Interviewer: The target is an arthropod Plectin/eS10 N-terminal domain-containing protein: MFIPKQLRTTIYGHLFREGVLVAQKNFHPKAMHPDLTKIPNLVVYKTMQSLVSKGYLKEQFNWRHHYWTLTDEGIEYLSAVLNLPANVVPTTVIQKPRPGASIRGSTRP

The starting minibinder is: NRAIRQVLRILKIHLRYPDDPYNRRLFRRLIRRVERIKESGGSIREVIRVLERAEPYFKGEGKSMIKFLIQILRESQ

Folding the sequences together gives this model.
């Protein structure tokens, strides 16, 4: 299935930020993903299938939903594909507490 | 803990989906309990216990989702 790069990047960005993705097993063409509201569930599913086959996601499902969680390899892959700095991590990864951490005058250009 | 944050994210996403109102109420209560454990520095085992005790009260697809969350936590140990 061909998926336009714009849609794939949108799905990848969402998945990376969340660290997980849930989609309904409702593949009607007008059935959109509730968090990716312009993207049909089938497109989300096919994109996730590609990542599962490469070992970047773990997949589980029941009779109504698919569930995906990022693996460590998947985090590294998506970070590279999305050209993200190494310190940007999914919300599912524990971030070190910012208060009391060394804040060394990093600037935002 | 990453596994606990994954579980919480999945639970919160499920609240946004159309679902049985009975299960939705149980999801809210479960989220509060898991959040309290996470913020108090509780262990993966404590979260597993909470999910196991809650599982019988879920119906249909909610029950199978709870089993999946337990599996995520067990695999993270």
């Amino acid at each position: 299935m061909f998926i336009p790069k714009q849609l794939r990047t949108t799905i990848y960005g969402h998945l990376f930020r969340e660290g997980v993705l849930v989609a309904q097993k409702n593949f009607h063409p007008k059935a959109m993903h509730p968090d990716l509201t312009k993207i049909p569930n089938l497109v989300v599913y096919k994109t996730m299938q590609s990542l599962v086959s490469k070992g970047y996601l773990k997949e589980q499902f029941n009779w109504r939903h698919h569930y995906w969680t990022l693996t460590d390899e998947g985090i590294e892959y998506l970070s590279a594909v999305l050209n993200l700095p190494a310190n940007v991590v999914p919300t599912t990864v524990i971030q070190k507490p910012r208060p009391g951490a060394s804040i060394r005058g990093s600037t935002r250009p | 803990n990453r596994a606990i944050r994954q579980v919480l994210r999945i639970l919160k996403i499920h609240l946004r989906y159309p679902d049985d109102p009975y299960n939705r109420r149980l999801f809210r209560r479960l989220i509060r309990r898991v959040e309290r454990i996470k913020e108090s520095g509780g262990s993966i085992r404590e979260v597993i216990r909470v999910l196991e005790r809650a599982e019988p009260y879920f119906k249909g697809e909610g029950k199978s989702m709870i089993k999946f969350l337990i599996q995520i936590l067990r695999e993270s140990q």

Designer: Every structure and binding outcome here comes from prediction, not measurement.

Interviewer: Is the binder change R2P beneficial, detrimental or neutral?

Designer: Detrimental, by prediction. In helix 1, R2 forms a salt bridge with target D72, hydrogen-bonds to the L70 backbone and rests against T92 and V93. Proline cannot supply those polar bonds, a plausible cause, though the variant has no reliable pose.

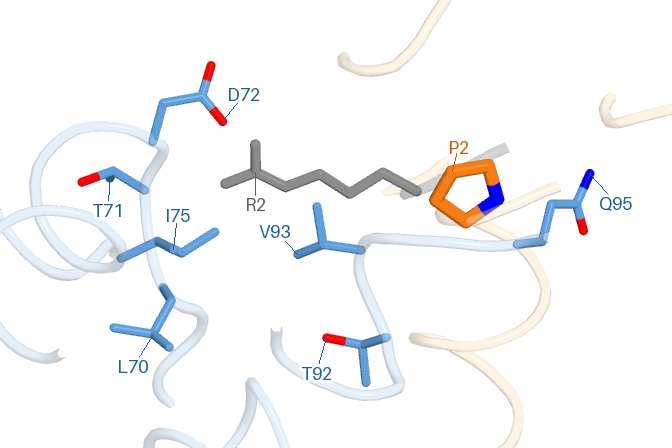
R2P near target L70, D72, T92 and V93, with the old side chain gray, the new orange and target residues blue. The close-ups each come from a single predicted structure, whose polar contacts are dashed; the text counts only contacts that most of the models share.

Interviewer: Should E61F be avoided?

Designer: Not necessarily; it is predicted to be neutral. In helix 4, E61 contacts target N62 through H65, including a salt bridge to R64. Phenylalanine keeps only the W63 contact, suggesting those polar bonds are dispensable.

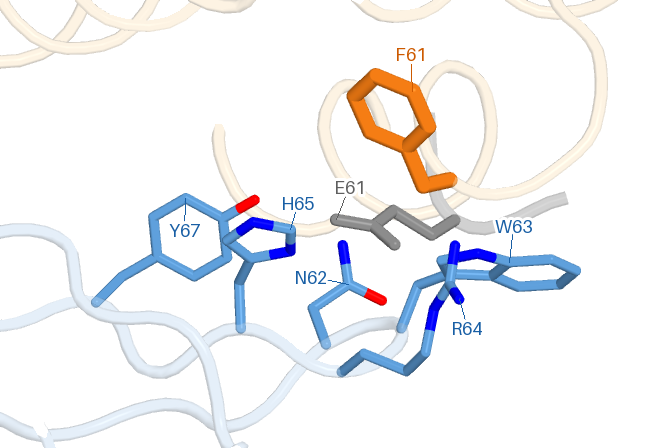
E61F beside target N62, W63, R64 and H65.

Interviewer: Does F68H reduce the binder's hold?

Designer: Yes, the modelled hold weakens. F68, in helix 4, lies against target Q60 and Y67. A smaller, more polar ring may suit that surface less well, but the variant cannot be placed confidently.

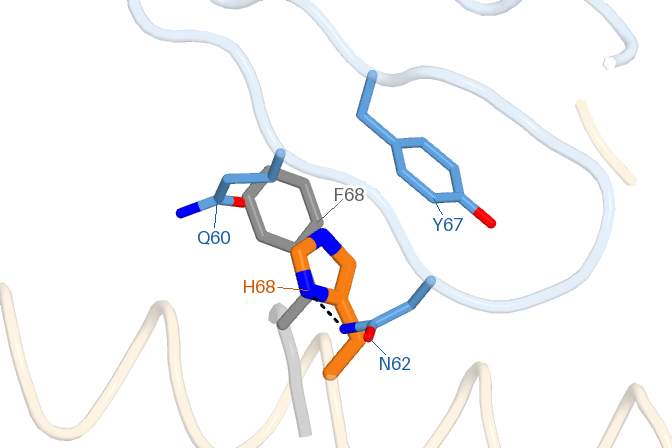
F68H beside target Q60, N62 and Y67.

Interviewer: Does N1D gain or lose affinity?

Designer: Neither; predicted affinity is about the same. The binder's terminal N1 leans on target I94, while aspartate only grazes T92 and I94. The starting design remains the running best.

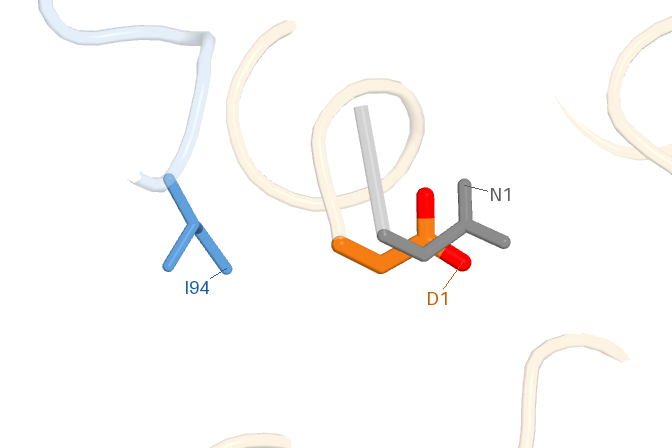
N1D near target I94.

Interviewer: Which label fits P18M?

Designer: Beneficial, in the prediction, so it enters the running best. This loop proline just brushes target Q24, and methionine finds no steady partner, so direct contacts don't explain the gain. Among other shifts, binder Y17 gains a hydrogen bond to target D35, and binder F68 reaches target N62. Removing proline may let the loop settle differently.

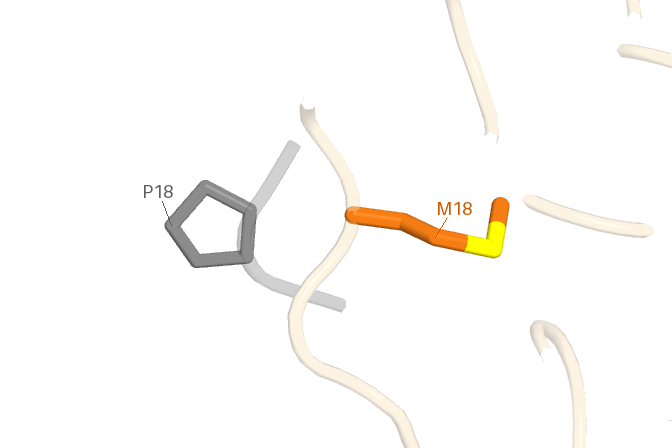
P18M, with the old binder laid onto the new pose and no target residue close enough to draw.

Interviewer: Should R5M with Y17W be avoided?

Designer: No, the pair greatly boosts predicted binding, and both helix 1 changes carry forward. M5 keeps arginine's packing against target T92 and I94 but loses its hydrogen bond to the T91 backbone. W17 retains tyrosine's contacts with target V22 and P34 and its hydrogen bond to D35, while trading packing on H65 for D35. The larger ring may fit better, but this round cannot separate the changes.

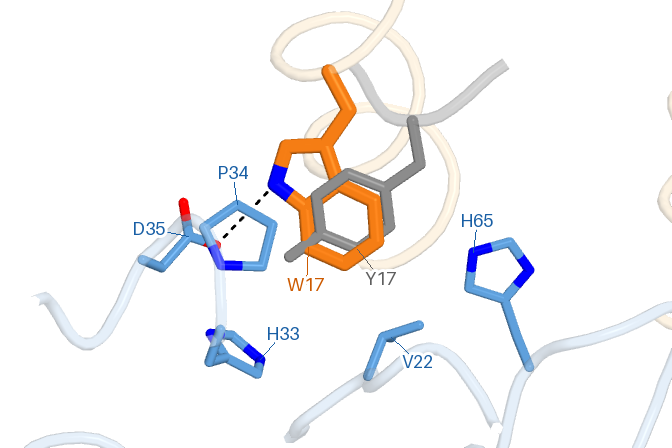
Y17W among target V22, P34, D35 and H65.

Interviewer: Do R2F and Q6M together loosen the hold?

Designer: Yes, the computed hold is reduced. F2 swaps the salt bridge with target D72 for contact with T92. In helix 1, Q6 touches target V20, T69 and T92, whereas methionine reaches only T69. Either loss could be responsible.

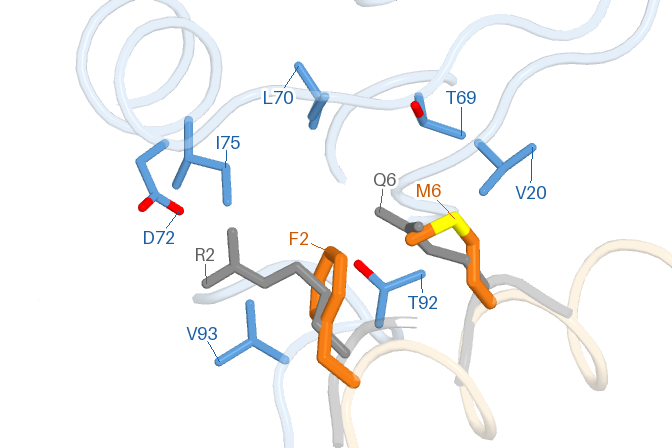
R2F and Q6M near target V20, T69, D72 and T92.

Interviewer: Tell me whether W17F gains or loses affinity.

Designer: It loses a great deal of predicted affinity, so W17 stays. Phenylalanine sits against target V22, P34 and H65 but cannot donate a hydrogen bond to D35. Contact with that aspartate appears important in this pose.

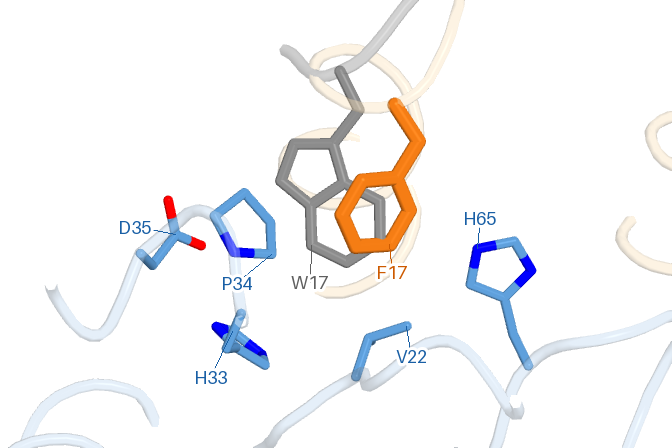
W17F among target V22, P34, D35 and H65.

Interviewer: How would you label M5E?

Designer: Neutral, as modelled. Glutamate keeps methionine's contact with target T92 and gives up I94, so a hydrophobic side chain seems unnecessary here. The running best keeps M5.

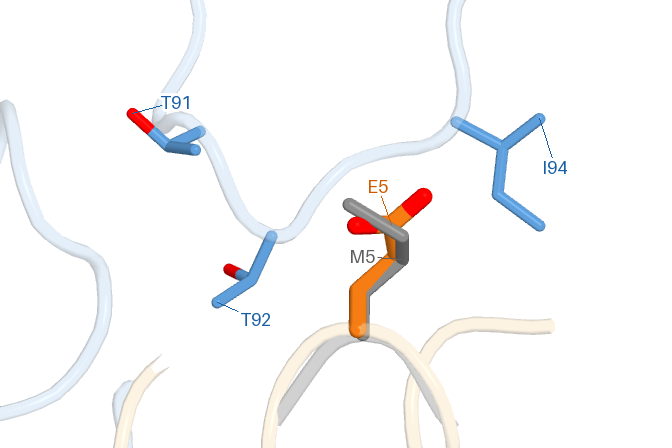
M5E near target T91, T92 and I94.

Interviewer: Is N1Q a change to avoid?

Designer: Not necessarily; expected binding hardly moves, and N1 stays. Glutamine rests on target I94, which asparagine now only skims, but the closer contact brings no evident benefit.

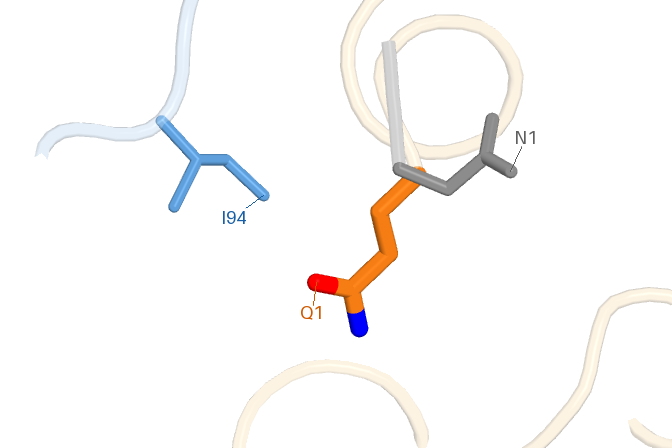
N1Q near target I94.

Interviewer: Does R2M with I10G weaken the grip?

Designer: Yes, the predicted grip is far weaker, and no dependable pose emerges. Methionine lacks the charge that pairs R2 with target D72. Glycine removes the side chain lying against target Y67 and may destabilize helix 1. The share of each change is unknown.

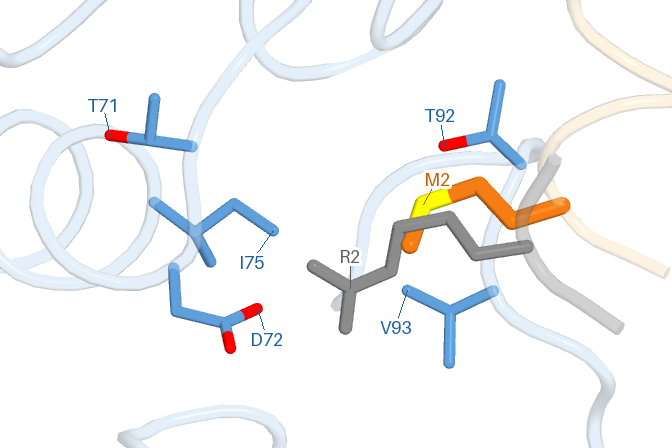
R2M near target D72, I75, T92 and V93.

Interviewer: Does G60Y with F68G gain or lose affinity?

Designer: It loses predicted affinity. In a binder loop, Y60 settles against target W63, which glycine scarcely reaches. However, G68 only brushes target Q60, where phenylalanine covers Q60, N62 and Y67, and binder S64 loses its hydrogen bond to target N62. Losing the ring is a likely cause, consistent with F68H, though not isolated here.

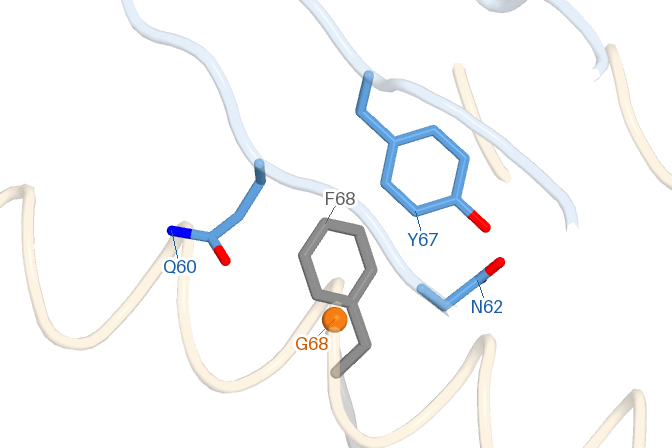
F68G beside target Q60, N62 and Y67.

Interviewer: Choose a label for R9K with E61I.

Designer: Neutral, by prediction, and neither is kept. In helix 1, K9 preserves arginine's salt bridge to target E18, hydrogen bond to T91 and contact with V20. I61 meets target W63, as glutamate does in the running best.

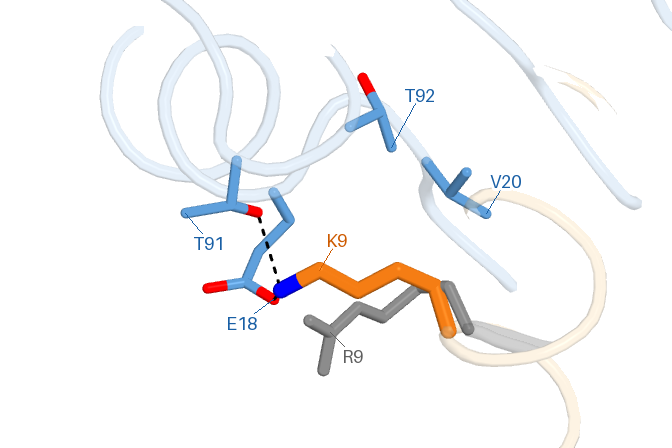
R9K among target E18, V20 and T91.

Interviewer: Should H14A be avoided?

Designer: No, it improves computed binding and joins the running best. In helix 1, H14 hydrogen-bonds to target Y67; alanine instead nestles against W63 and Y67, and the pose shifts. Binder R2 gains a hydrogen bond to the target's L70 backbone and packing against I75 and T92, although binder Q6 sheds some contacts and binder R16 loses its salt bridge to target D35. The small side chain may allow better seating.

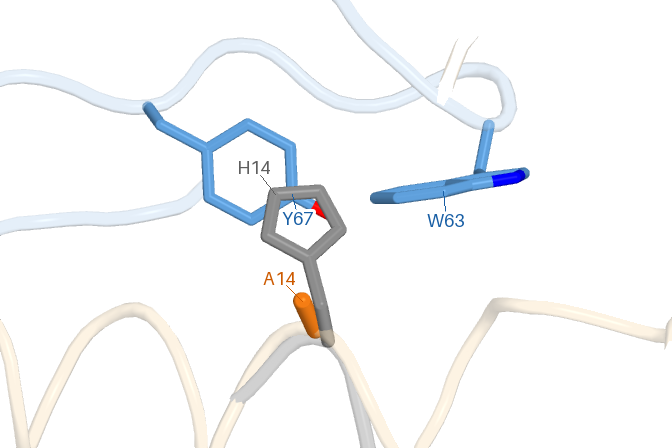
H14A near target W63 and Y67, with the old binder laid onto the new pose.

Interviewer: On this running best, does W17F reduce the hold?

Designer: No, the modelled hold is essentially unaffected, and W17 stays. Both rings lie against target H65. Tryptophan no longer contacts target D35 in the shifted pose, which may explain why a change that is so costly in the earlier pose is tolerated here.

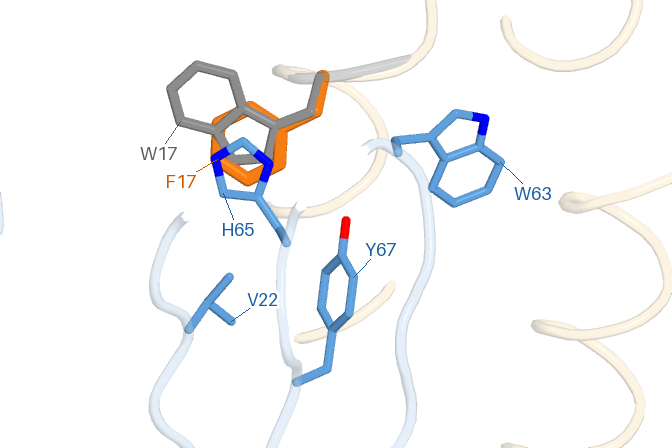
W17F near target V22, W63, H65 and Y67.

Interviewer: Tell me whether M18L with I72Q gains or loses affinity.

Designer: Predicted affinity falls sharply, and the variant's placement is uncertain. In the running best, M18 now touches target W63, while I72, in helix 4, touches target T69. Branched leucine might fit poorly, or polar glutamine might spoil the packing; the two cannot be told apart.

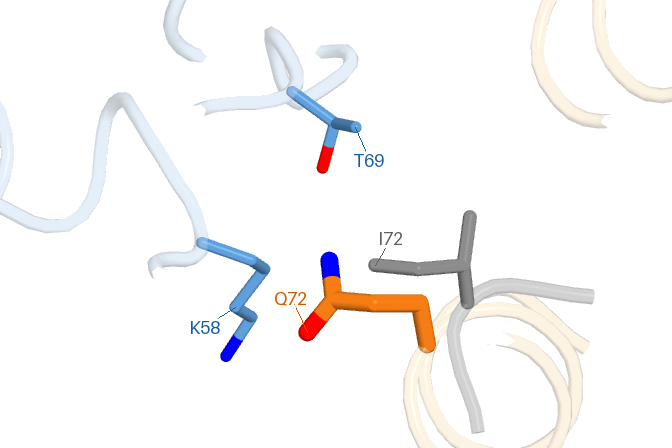
I72Q near target K58 and T69, with the variant laid onto the earlier design's pose.

Interviewer: Which design is best overall?

Designer: The one carrying R5M, H14A, Y17W and P18M, predicted to bind far better than the start, with a confidently modelled interface: NRAIMQVLRILKIALRWMDDPYNRRLFRRLIRRVERIKESGGSIREVIRVLERAEPYFKGEGKSMIKFLIQILRESQ

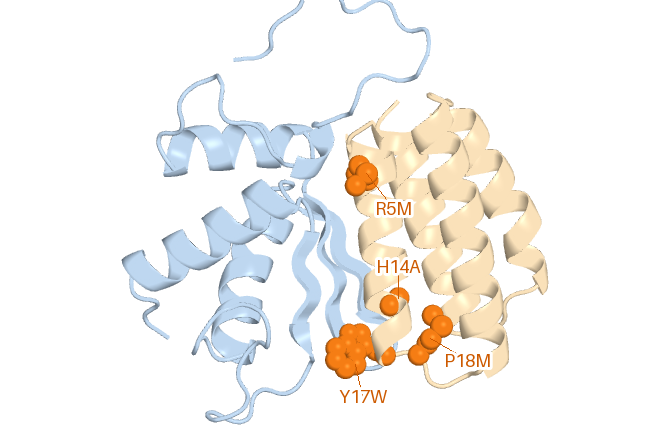
The whole final complex, with the target pale blue, the binder pale orange and side chains that differ from the start as orange spheres.

Interviewer: What does this target want from a binder?

Designer: The predictions favor an interface carried by helices 1 and 4. On helix 1, that means arginine at 2 for target D72 and the L70 backbone, and a positive side chain at 9 for target E18. Binder Q6 bonds to the target backbone, while hydrophobic I10 and a small residue at 14 meet target Y67. Position 17 suits tryptophan, with phenylalanine tolerated in the shifted pose, and 18 favors methionine over proline.

On helix 4, they favor phenylalanine at 68, spanning target K58 through Q60 and T69, with hydrophobic M65 and I72 alongside it on the binder. Binder positions 1, 5 and 61 appear permissive.

They disfavor proline at binder position 2 and histidine at 68. Other uncharged residues at 2, methionine at 6, glycine at 10 or 68, tyrosine at 60, leucine at 18 and glutamine at 72 also warrant caution, though that evidence comes only from paired changes.